Engineer: The target is a molybdopterin oxidoreductase from the Terrabacteria group, possibly just one domain of it.

The target sequence is MSTRILTCIVCPRSCRITVEDGGAEITGYGCRRGLKYAEQEIREPRRMLTTTVTVRGGILPRLPVVSSADIPRRLFPACLAELARVVVDAPVAYGQVIVKDIAGTGVDIVAARELAEKVG

The starting design, a 65-residue minibinder, is SDEERLEFFEKELETIEDVGFKNKKLIKLFKKAIKEMRKNGFSIEKEIEFYALAEKFQEEYLAEQ

This is the structural model for those sequences.
């Protein structure tokens, strides 16, 4: 159950193309070239990014994180490089935004679990 | 919650494989850890061991870039 908005770059009209459920429905294109553009964009493999980042002061040394939406797999290396620089201070709330707009994708990286501060 | 954490570990391994990580020995260690947790149960000690592997992945993957 997903909706993705694309801005068509084929002509100056810049049609807003709505893509539903990974391409099951594509609407809003103004021409056949716009439809083809949308189809090419959605054929790029996209997945939720699932990884960990460094935690300081927590009951665990790493925080599970996940992307807020699917990200093109070709961008995973850039995302992982950015996340490798991240250090989060415990405590962490479930769903806390850890990185906004990862790798310029418009997608956030959020905590996949809560993580308590270590006492002692 | 244990099943959710284990599913997370499996998805993290999918991400590691998706980026073409080259250290096949470390990938086998991830798989072994997940198999052991599924077979013998989950524990905090095993979770910490998995995160040690994840930290090693992060270090080695950056070095590959």

How does it sit?

Analyst: All structures and outcomes here are computed, so the verdicts reflect predicted interface quality and no measured affinity. The binder engages through helices 1 and 3. On helix 1, F8 lies across a target patch including T50, P64 and A112, T15 hydrogen-bonds to the target's T50 backbone, and D18 forms salt bridges with target R47 and R73. Binder V19, F57, Y61 and L62 meet a helical target face carrying F76, P77, L80 and A84. Binder Y51 rests against target T52, L60, R62 and P64, while binder R5 and E47 both sit near target R113.

Engineer: The first trial combines D18M and A54N. What happens?

Analyst: Predicted binding is weaker, so the starting design remains the parent sequence. Binder M18 touches target R47, R73 and F76 but cannot form aspartate's salt bridges. Binder N54 gains a hydrogen bond to target T52. Losing the charge pairing is a plausible cost, though the mutations are not separated.

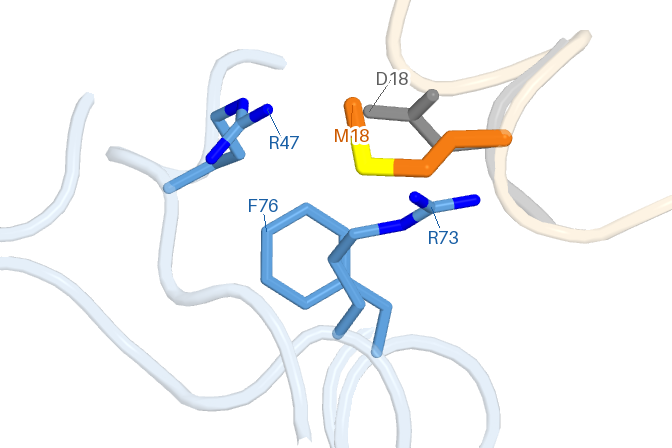
D18M beside target R47, R73 and F76, with the old side chain gray, the new one orange and target residues blue. In every panel, a dashed line is a polar contact in that particular model; the discussion ignores those that don't recur across predictions.

Engineer: What about R5L with F8R, both on helix 1?

Analyst: Predicted affinity is about the same, and neither is kept. Leucine removes a positive charge near target R113. Binder R8 hydrogen-bonds to the target's A112 backbone but gives up most of phenylalanine's broad contact. A gain and a loss may be cancelling.

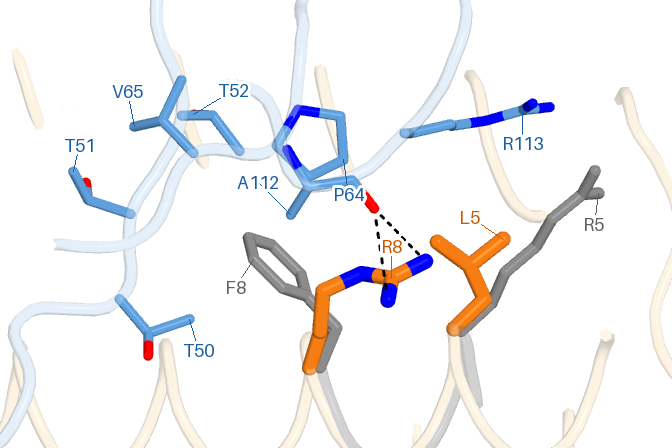
F8R and R5L near target T50, P64, A112 and R113.

Engineer: And Q58E, on helix 3?

Analyst: It is level by the score, and the parent sequence stands. Glutamate keeps the contact with target A84 and adds a salt bridge to target R62. Such a pair may only repay the cost of taking water away from its charges.

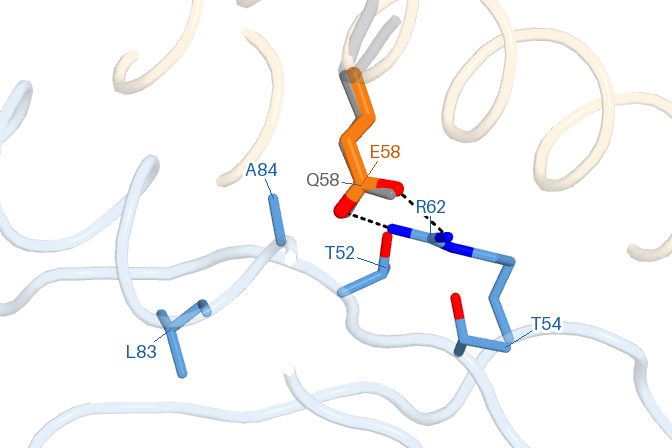
Q58E with target R62 and A84.

Engineer: Next come I48L and, at the binder's tail, Q65F.

Analyst: That variant is expected to be a weaker binder and is dropped. Binder L48 reaches target P61, and F65 covers target P77 and A81, while binder F8 loses target T52. With contact mostly added, the decline has no clear explanation.

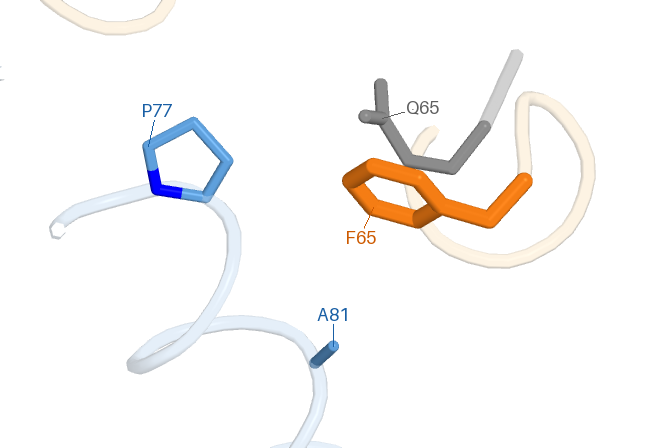
Q65F beside target P77 and A81.

Engineer: How do V19I and L62I fare together?

Analyst: The pair is inferior by the score, so both are discarded. Binder I19 adds target P77 to its contacts with F76 and L80, and binder I62 still meets target A84. Elsewhere, binder F57 loses target L80 and binder F8 loses target T52. Even small shape changes may disturb how the helices sit.

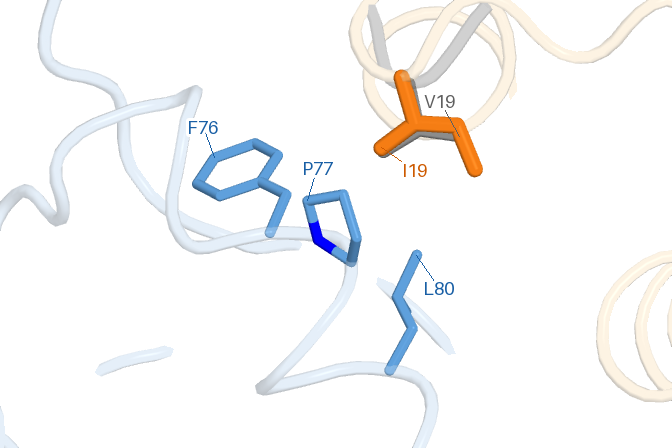
V19I with target F76, P77 and L80.

Engineer: What follows from D18Q and V19F?

Analyst: Predicted binding is far weaker, and the parent sequence stays. Neutral Q18 trades the salt bridges for a backbone hydrogen bond with target R73. Bulky F19 touches target F76 but no longer L80, and binder T15 loses its bond to target T50. New contacts elsewhere do not compensate. Both trials removing D18 lose ground, suggesting its charge matters, although each carries another mutation.

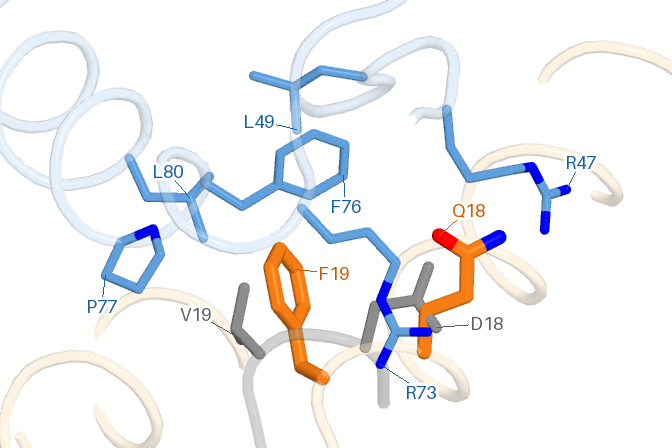
D18Q and V19F near target R47, R73, F76 and L80.

Engineer: Then E55R with Y61G, on helix 3?

Analyst: Predicted affinity is much lower, and they are not kept. The model cannot place this binder reliably, so there are no new contacts to read. Glycine removes the ring that covered target P77 and L80 and tends to destabilize helices, while arginine brings a like charge near target R62. Either could contribute.

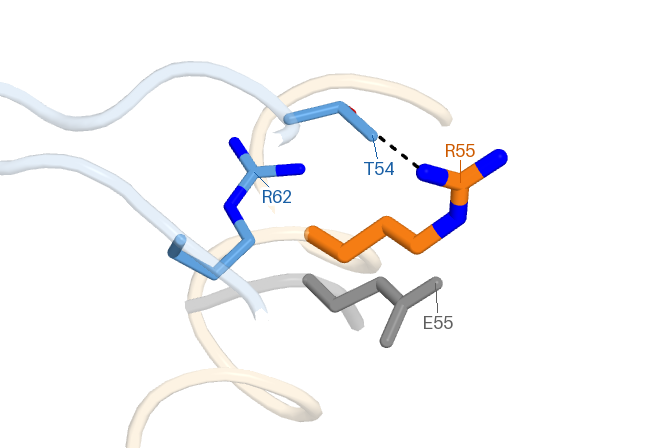
E55R with target T54 and R62.

Engineer: What do S1D and R5I do?

Analyst: Predicted binding is stronger, and this becomes the parent sequence. Binder I5 lies against target R113, replacing a repelling charge with nonpolar contact. Binder E14 and D18 also gain contact with target R47, and binder I44 with target L60. Position 1 has no lasting target contact either way, so position 5 is the likelier cause, though aspartate can stabilize the start of a helix.

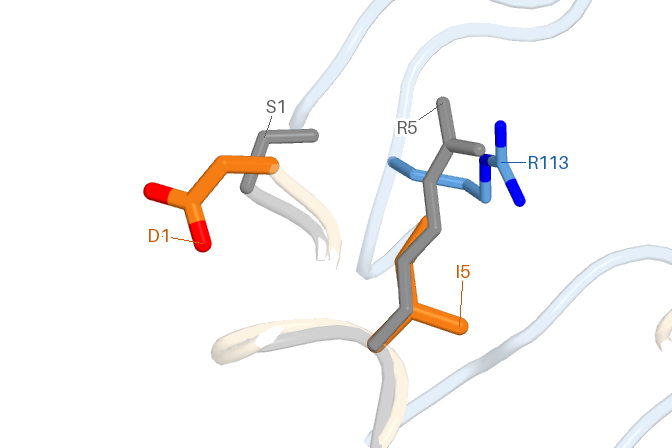
R5I and S1D, with target R113.

Engineer: From that parent sequence, what does Q58L give?

Analyst: Predicted affinity is essentially unchanged, so Q58 stays. Leucine touches target L80 in place of A84, while helix 1 loses some contact with target R47 and V65. Glutamine, glutamate and leucine all seem acceptable here.

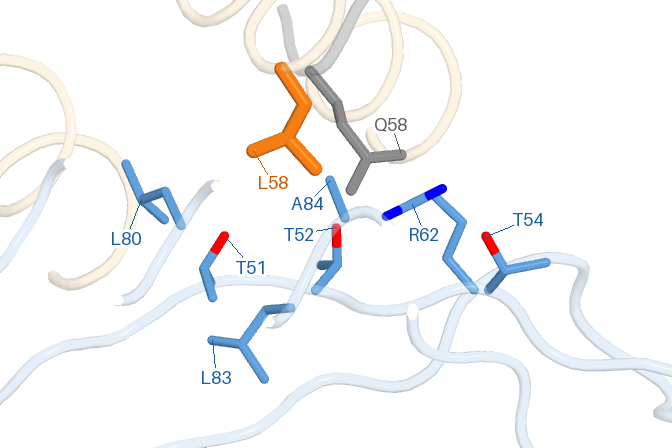
Q58L among target R62, L80 and A84.

Engineer: How about I5E with I48Y?

Analyst: It is expected to bind about as well, and the parent sequence holds. Binder E5 makes a salt bridge with target R113. Binder Y48 exchanges contact with target L60 for P61 and a hydrogen bond to the target's I59 backbone. Position 5 may care more about avoiding positive charge than about having isoleucine.

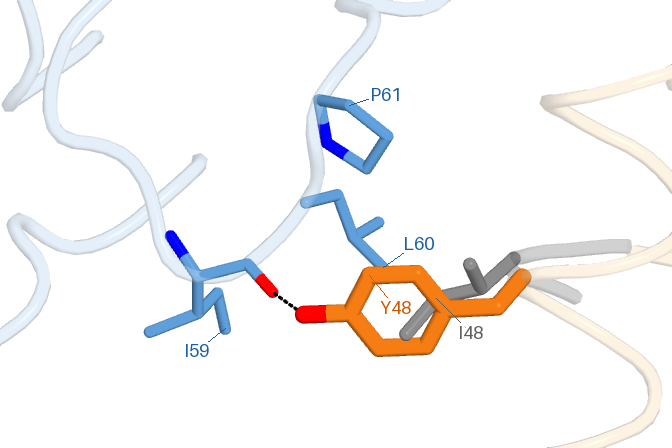
I48Y beside target I59, L60 and P61.

Engineer: And F8Q with E55M?

Analyst: Predicted binding is comparable, and neither is adopted. Of the broad target patch under the binder's F8, glutamine retains only A112, and binder M55 merely grazes target R62. So much contact goes at so little cost that the ring at position 8 appears dispensable.

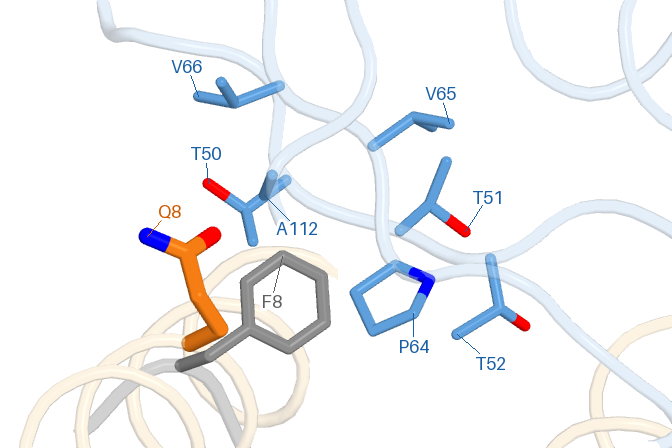
F8Q over target T50, P64 and A112.

Engineer: What does F57Y do by itself?

Analyst: By the score it is a tie, and F57 is retained. Phenylalanine rests on target L80, whereas tyrosine only brushes target L80 and T51. The added hydroxyl shows no hydrogen bond to the target.

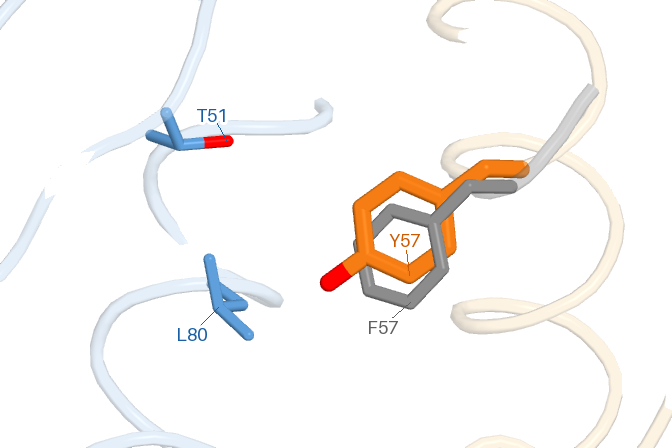
F57Y with target T51 and L80.

Engineer: Next are F50Y and Y61F, both on helix 3.

Analyst: This design is superior by the score and becomes the parent sequence. Binder F61 covers target P77 and L80 as tyrosine did, and a ring without a hydroxyl may suit that nonpolar surface. Binder position 50 has no persistent target contact before or after. Meanwhile binder E12 gains hydrogen bonds to target T51 and T52, including the T52 backbone. These could explain the gain, but neither mutation can be credited alone.

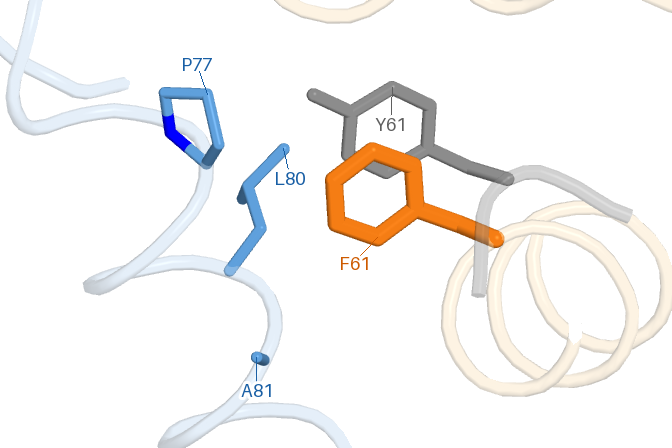
Y61F against target P77, L80 and A81.

Engineer: What about F8L alone?

Analyst: Predicted affinity is higher, and F8L is carried forward. Leucine keeps target P64 and A112 while giving up T50, T51 and V65. The contacts alone do not explain the improvement. Perhaps a compact nonpolar side chain fits more easily than a ring, while keeping packing that arginine and glutamine lack.

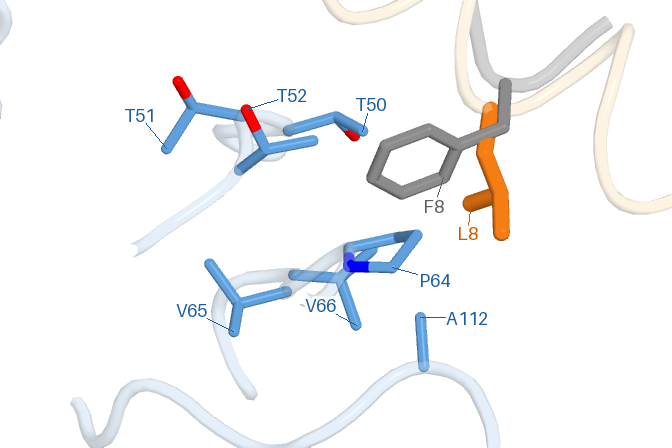
F8L with target T50, T51, P64, V65 and A112.

Engineer: How does E14H with F61W compare?

Analyst: Predicted binding is much the same, leaving the parent sequence in place. Binder H14 loses glutamate's salt bridge to target R47. Binder W61 keeps target P77 and L80, reaches A81 and hydrogen-bonds to the P77 backbone. The larger ring seems tolerated and may offset the lost bridge.

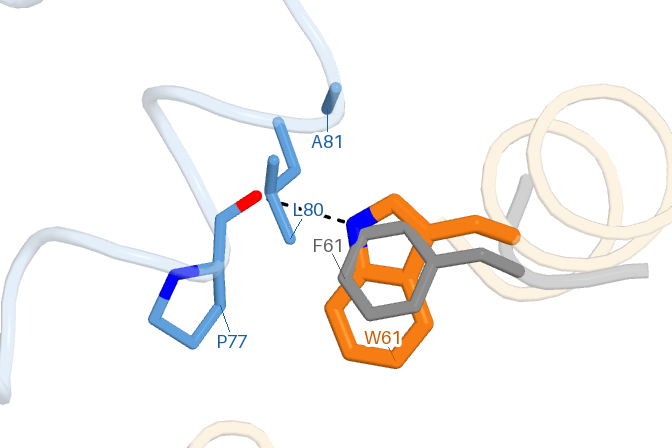
F61W beside target P77, L80 and A81.

Engineer: And Y51R with F61A?

Analyst: It is expected to be a far weaker binder and is set aside. No dependable bound arrangement emerges. Binder Y51 had covered target T52, L60, P61 and R62, and arginine there could repel R62. Alanine leaves little to cover target P77 and L80. Both trials that remove the ring at binder position 61 lose a reliable placement, which suggests it is an anchor, though neither isolates it.

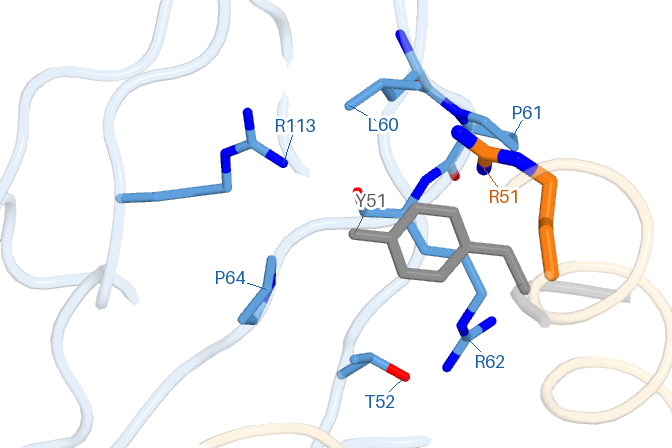
Y51R, with the variant laid onto the earlier design's pose, near target T52, L60, P61 and R62.

Engineer: What comes of T15S and V19E, on helix 1?

Analyst: Predicted affinity is far lower, and neither is kept. Binder S15 loses threonine's hydrogen bond to the target's T50 backbone and most of its nonpolar contact. Binder E19 retains only target P77, leaving F76 and L80. The binder shifts, and its D18 loses the bridge to target R73. A charge probably suits this hydrophobic patch poorly, but serine may share responsibility.

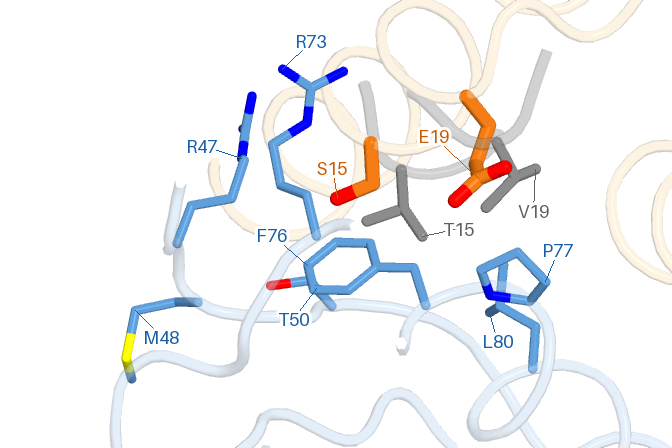
T15S and V19E near target T50, R73, F76, P77 and L80.

Engineer: Which design is best overall?

Analyst: The one carrying S1D, R5I, F8L, F50Y and Y61F. Its predicted binding is far stronger than the starting design's, and its interface is modelled with confidence.

Its sequence is DDEEILELFEKELETIEDVGFKNKKLIKLFKKAIKEMRKNGFSIEKEIEYYALAEKFQEEFLAEQ

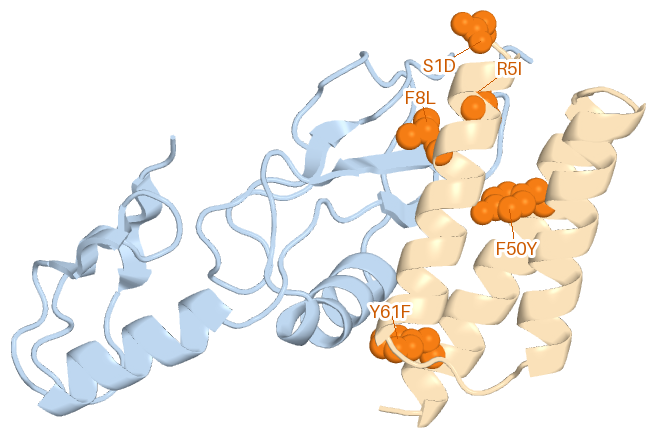
The whole final complex, with the target pale blue, the binder pale orange and the side chains that differ from the start as orange spheres.

Engineer: So what does this target want from a binder?

Analyst: The predictions favor nonpolar cover for the target's F76, P77 and L80, supplied by binder V19, F57 and an aromatic ring at position 61. They favor keeping binder Y51 against the target's L60 to R62 stretch, and a compact leucine at binder position 8 against target P64 and A112. Binder T15 and E12 provide hydrogen bonds along target T50 to T52.

The target's arginines appear to want acidic or neutral neighbors: binder D18 for R47 and R73, and binder E47 plus isoleucine or glutamate at position 5 for R113. Binder position 58 is permissive.

Although the evidence comes from paired mutations, the predictions argue against positive charges beside those arginines or target R62, neutralizing binder D18, shrinking binder positions 15 or 61, and putting bulk or charge at binder position 19. An added contact alone is no assurance of stronger predicted binding.